A nanobody against a bacterial NifB/NifX family protein

The starting design is a 120-residue nanobody modelled against a bacterial NifB/NifX family molybdenum-iron cluster-binding protein, possibly just one domain of it. Nothing here is measured experimentally: structures and binding effects are all computed predictions.

Target: MTIASTFDKETGDVFQHFGRTETFRIYTVEDGKITDKHDVSAAETGGHAALAPFLKEHGVSALIAGGIGGGARAALSSYGIALYPGVSGNADKAAEALANGTLIYDENATCHHHDGEHSCHHHGEGDGCHHSC

Starting nanobody: DVQLVESGGGLVQAGGSLGLSCAASGTIRKINKMGWYRQAPGKQREMVATSDSGGLTFYADSAKGRFTISRDNAKNTVYLQMNSLKPEDTAVYYCNYVYPIRPGEAAEYWGQGTQVTVSS

Numbering runs sequentially along each chain, not by an antibody scheme. In CDR2, the nanobody's Leu56 and Phe58 cover a nonpolar patch formed by the target's strand residues Met1 and Val29 and helix residues Leu98 and Ala99. Asp52 and the Leu56 backbone hydrogen-bond to target Tyr84. In CDR1, Lys30 forms a salt bridge with target Glu107, Ile31 rests on Tyr105, and Lys33 meets Asn100 and Gly101. CDR3 lies along target Thr102 and Ile104, while framework Met47 and Asp61 sit by target Asp31.

Each step mutates the nanobody and is compared with the baseline, the best design so far.

Step 1. Q: What does L56V do in CDR2?
A: It brings a large predicted loss. Leu56 packs against target Met1 and Leu98 and bonds to Tyr84 through its backbone, whereas the valine variant has no reliable placement. Valine is shorter and branches next to the backbone, so it may not reach far enough into the patch.

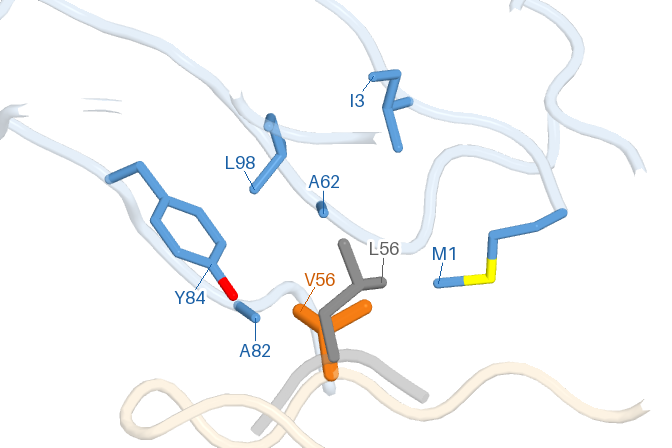
L56V near target Met1, Tyr84 and Leu98, with the old side chain gray, the new one orange and target residues blue. Here and below, any dashes link polar atoms that lie close in one sampled model; the text counts only contacts that most of the models share.

Step 2. Q: How do I31L, F58R and Y59N fare together?
A: The calculation strongly disfavors them, and the docking becomes uncertain. In the baseline, Ile31 rests on target Tyr105, Phe58 covers Met1, Val29 and Ala99, and Tyr59 grazes Asp31. A charged arginine on the nonpolar patch is a plausible culprit, but the mutations are not separated.

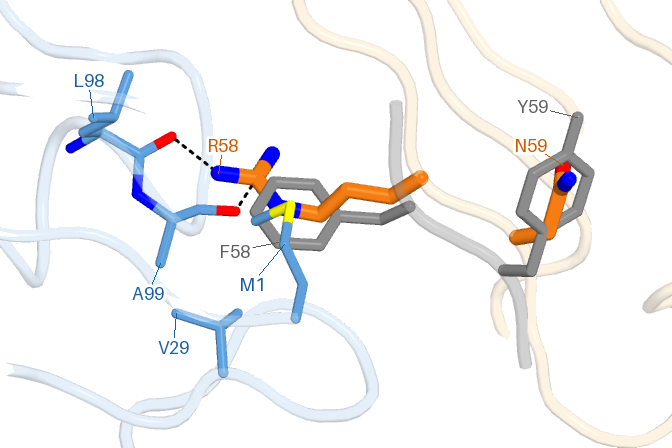
F58R and Y59N with target Met1, Val29, Leu98 and Ala99.

Step 3. Q: What follows from I31M, D52I and P103K?
A: The variant is a better predicted binder and becomes the baseline. Met31 keeps the contact with target Tyr105. Ile52 gives up aspartate's hydrogen bond to Tyr84 and lightly touches Tyr84, Leu98, Ala99 and Gly101. Lys103 only brushes Ser88, Gly89 and Ile104, where proline packed against Ile104. Meanwhile, the nanobody's Ser53 gains a backbone hydrogen bond to Tyr84, and Leu56 now packs on that residue. Removing a charge beside the nonpolar patch may help, though no single mutation can be credited.

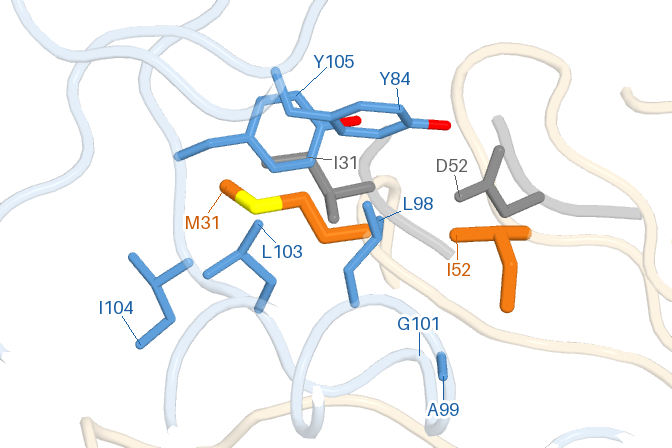
D52I and I31M with target Tyr84, Leu98, Ala99 and Tyr105.

Step 4. Q: What happens with K33L, G55R and L56V?
A: They are predicted to weaken binding greatly, and no dependable complex emerges. Leucine cannot make the side-chain hydrogen bond from Lys33 to the target's Asn100 backbone, and arginine adds bulk where Gly55 skims Tyr84. Leu56, now packed among Met1, Ala62, Tyr84 and Leu98, is shortened. Given step 1, L56V alone might explain the result.

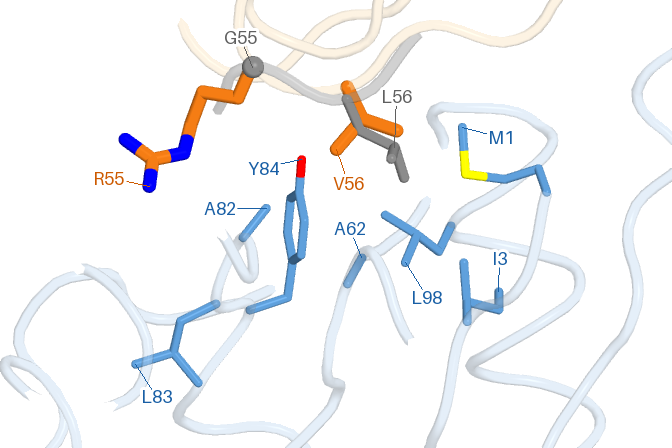
L56V and G55R overlaid on the baseline pose, near target Met1, Tyr84 and Leu98.

Step 5. Q: How does the combination I52R, S53K and Y59V compare?
A: It is a much poorer predicted binder, with no settled position on the target. Ile52 lies by target Leu98 and Ala99, Ser53 makes its backbone bond to Tyr84, and Tyr59 is marginal. Adjacent long, positive side chains may suit this largely nonpolar area badly, but their separate effects are unknown.

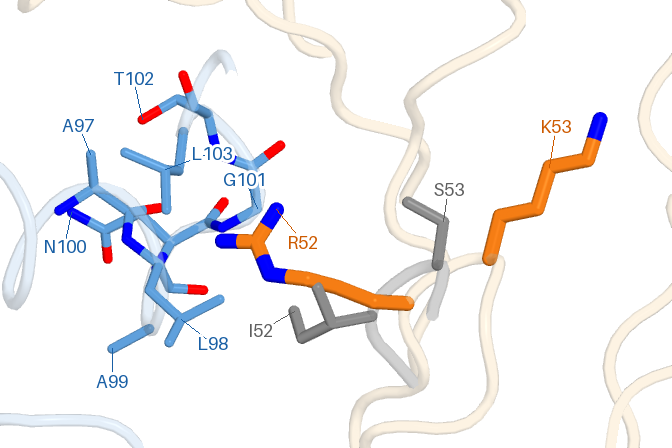
I52R and S53K overlaid on the baseline pose, near target Leu98, Ala99 and Asn100.

Step 6. Q: What is the effect of T57V?
A: Predicted binding is about the same, so the baseline stays. Threonine and valine have similar shapes, and each just brushes target Met1. The hydroxyl appears dispensable.

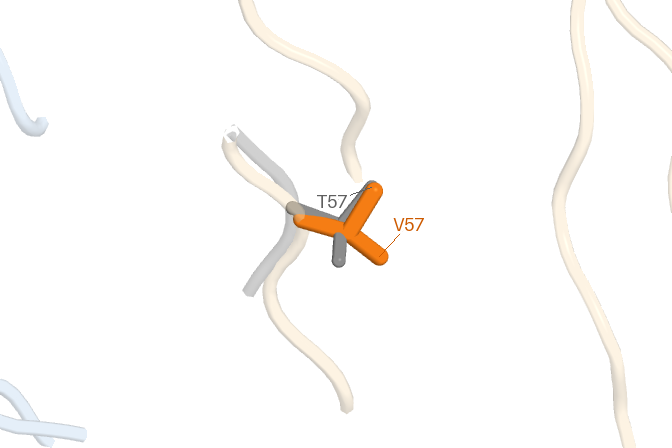
T57V, with no target residue close enough to be drawn.

Step 7. Q: How does the calculation treat G54Y?
A: It strongly disfavors the mutation and cannot place the nanobody with confidence. Gly54 sits lightly against target Ala82, Tyr84 and Tyr105. There may be no room for a side chain, or the loop may need glycine's backbone freedom.

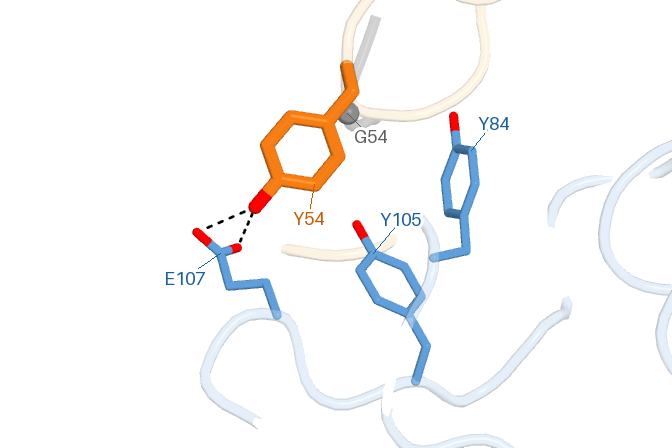
G54Y with target Tyr84, Tyr105 and Glu107.

Step 8. Q: What comes of N32D, K33R and L56I?
A: The result is a large predicted loss, although most contacts survive. Asp32 grazes target Gly101 as asparagine did, and Arg33 reproduces lysine's contacts with Asn100 and Gly101. Ile56 keeps Ala62, Tyr84 and Leu98 but loses Met1, while the nanobody's Met31 gains Ile104. Isoleucine's shape or aspartate's charge could matter, but the contacts hardly explain so large a drop.

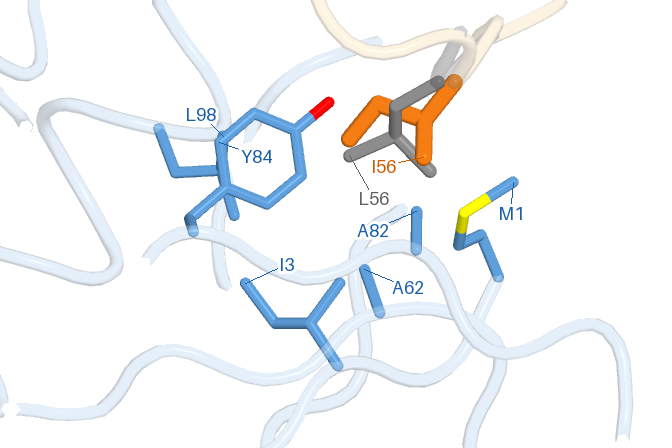
L56I with target Met1, Ala62, Tyr84 and Leu98.

Step 9. Q: What does G54S do?
A: It is predicted to weaken binding sharply. Glycine's light contacts with target Ala82, Tyr84 and Tyr105 give way to an uncertain docking. Since small serine fares like tyrosine, the position probably needs either the absence of a side chain or a backbone turn that glycine adopts easily.

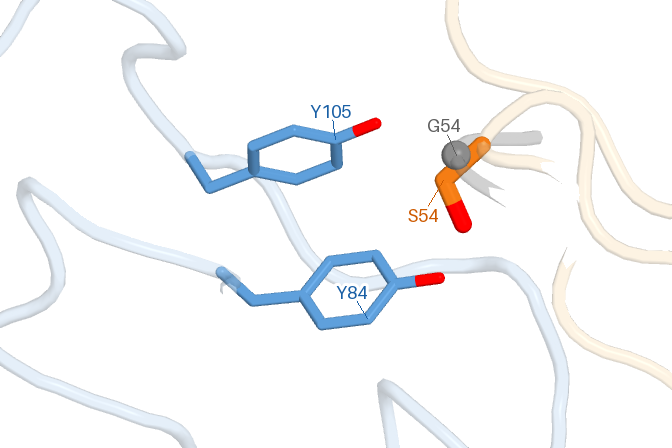
G54S overlaid on the baseline pose, near target Tyr84 and Tyr105.

Step 10. Q: Where do G54S, L56V and F58S leave the design?
A: They make it a far poorer predicted binder, without a trustworthy binding mode. Small, polar serine would leave much of target Met1, Val29 and Ala99 uncovered in place of Phe58. However, G54S and L56V each bring large predicted losses alone, so the share of F58S is unknown.

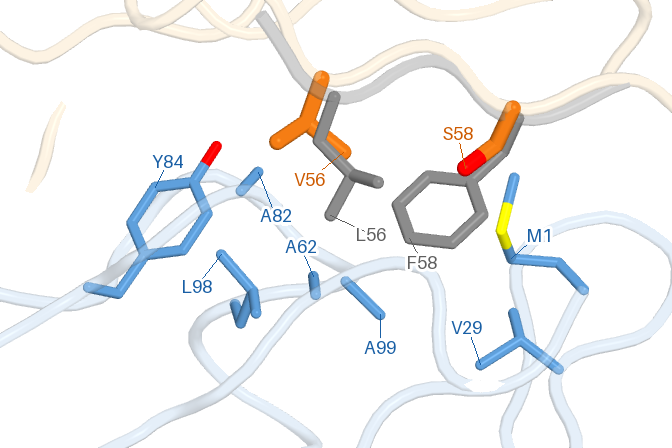
L56V and F58S overlaid on the baseline pose, near target Met1, Val29, Leu98 and Ala99.

Step 11. Q: How does R102K in CDR3 fare?
A: The calculation is essentially indifferent, and the baseline is kept. Both side chains are long and positive, and both make only glancing contact with target Ile104.

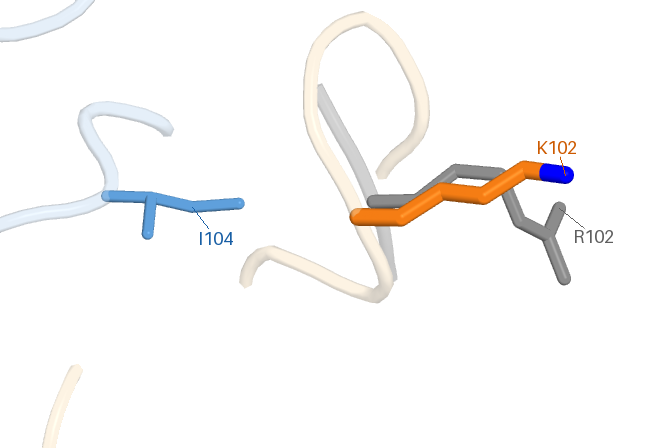
R102K beside target Ile104.

Step 12. Q: What happens with M31A in CDR1?
A: There is no clear predicted gain or loss, so Met31 stays. Methionine packs against target Tyr105, while alanine keeps no lasting contact. That packing seems to contribute little.

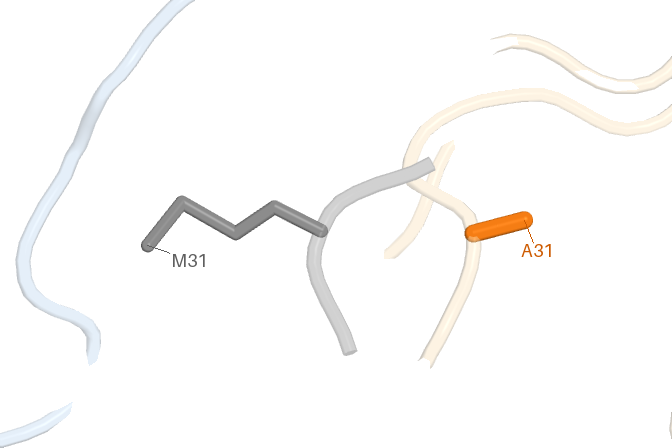
M31A, with the old nanobody overlaid on the new pose and no target residue close enough to be drawn.

Step 13. Q: What is the outcome of L56K?
A: A large predicted loss follows, and the complex is no longer modelled reliably. Lysine would bring a charge among target Met1, Ala62, Tyr84 and Leu98, where leucine packs. Together with step 1, this suggests that both reach and nonpolar character matter.

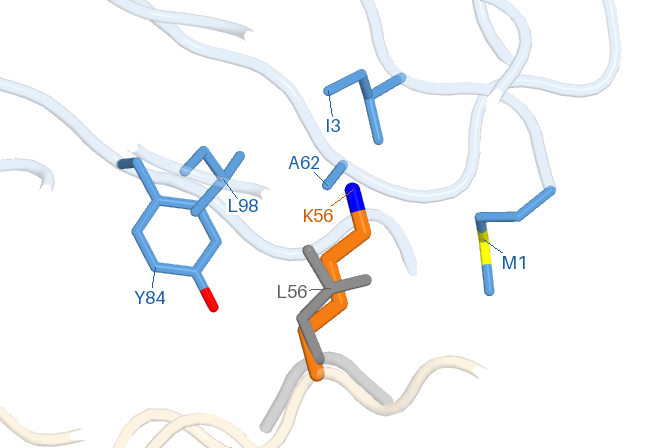
L56K overlaid on the baseline pose, near target Met1, Ala62, Tyr84 and Leu98.

Step 14. Q: How does N32L compare with the baseline?
A: It is heavily disfavored by the calculation, which finds no convincing placement. Asn32 merely grazes target Gly101, so its contacts do not explain this. It may help shape CDR1.

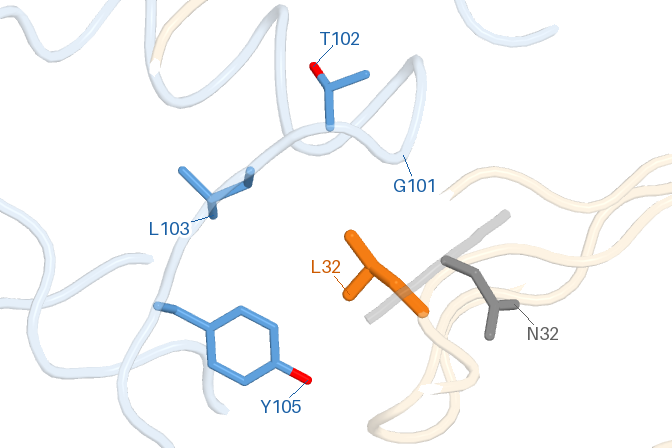
N32L with target Gly101, Thr102, Leu103 and Tyr105.

Step 15. Q: What does K30N do?
A: This variant is a much poorer predicted binder. Lys30 forms a salt bridge with target Glu107, whereas the shorter, neutral asparagine holds no persistent contact. Losing that charge pair is the likely cause.

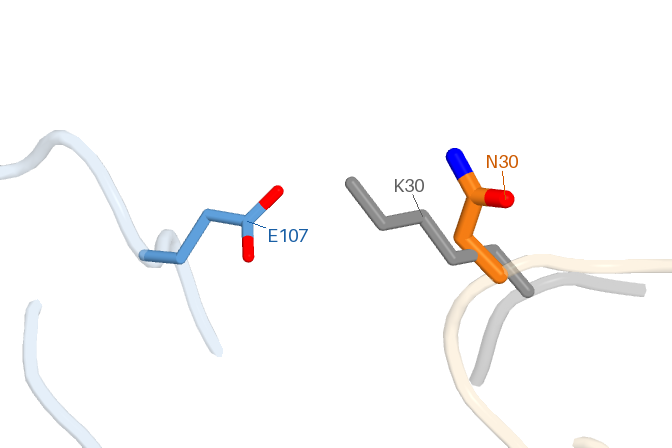
K30N with target Glu107.

Step 16. Q: What follows from T57P?
A: Binding is predicted to weaken greatly, and the docking is left in doubt. Thr57 scarcely meets target Met1, and valine is tolerated here, so the cause probably lies in the backbone. Proline lacks an amide hydrogen and restricts the chain, which could displace the nanobody's Leu56 and Phe58.

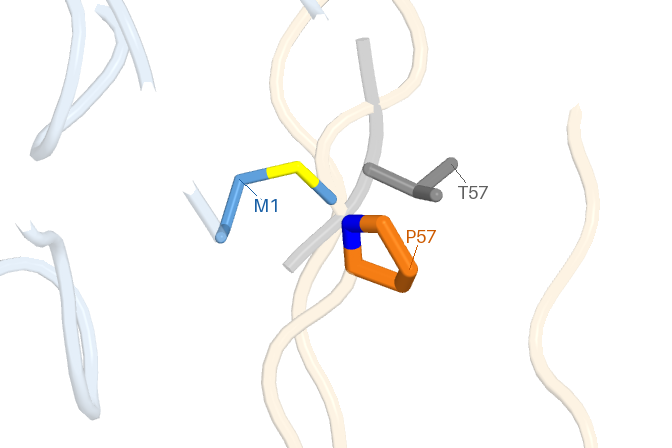
T57P near target Met1.

Step 17. Q: What is the effect of F58L?
A: It brings a large predicted gain and becomes the baseline. Leu58 packs against target Met1, Val29 and Ala99, just as phenylalanine did, and the nanobody's Ile52 now packs firmly on Leu98 and Ala99. The smaller nonpolar side chain may let CDR2 settle closer to the helix.

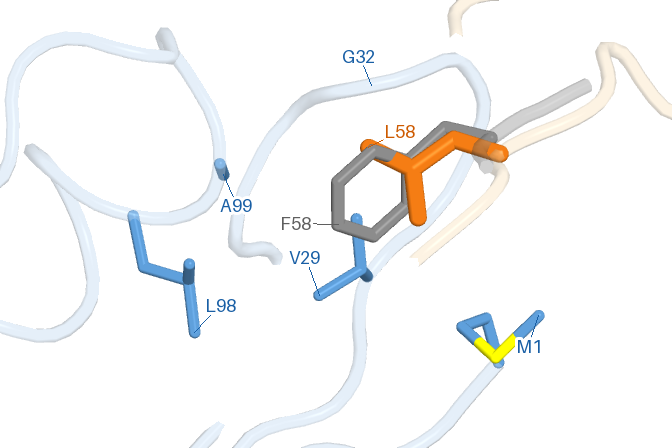
F58L with target Met1, Val29, Leu98 and Ala99.

The best design overall carries I31M, D52I and P103K from step 3 and F58L from step 17. It is a far better predicted binder than the start, and its interface is modelled with confidence.

Final nanobody: DVQLVESGGGLVQAGGSLGLSCAASGTIRKMNKMGWYRQAPGKQREMVATSISGGLTLYADSAKGRFTISRDNAKNTVYLQMNSLKPEDTAVYYCNYVYPIRKGEAAEYWGQGTQVTVSS

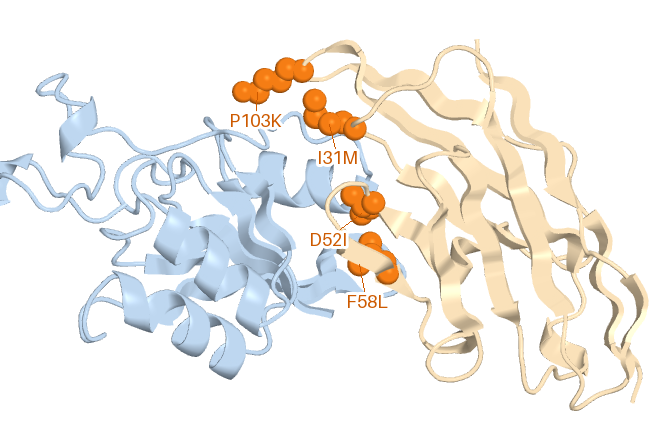
The final complex, with the target pale blue, the nanobody pale orange and side chains that differ from the start as orange spheres.

For this target, the predictions favor aliphatic CDR2 side chains on the nonpolar patch. Leu56 fits among target Met1, Ala62, Tyr84 and Leu98, and Leu58 suits Met1, Val29 and Ala99 better than phenylalanine does. Ile52 adds packing on Leu98 and Ala99, though its benefit is never isolated. The backbones of nanobody residues 53 and 56 hydrogen-bond to target Tyr84.

The predictions also favor keeping Gly54, Asn32 and the positive Lys30 opposite target Glu107. Nanobody Lys33, Met47, Pro100 and Ala106 supply further packing but are not tested singly. Positions 31, 57 and 102 tolerate alanine, valine and lysine respectively, without predicted gain.

The calculation argues against valine or lysine at nanobody position 56, replacing Gly54, proline at 57, leucine at 32 and removing the charge at 30. Arginine at 52 or 58 and serine at 58 also look unpromising, but only on the evidence of combined mutations.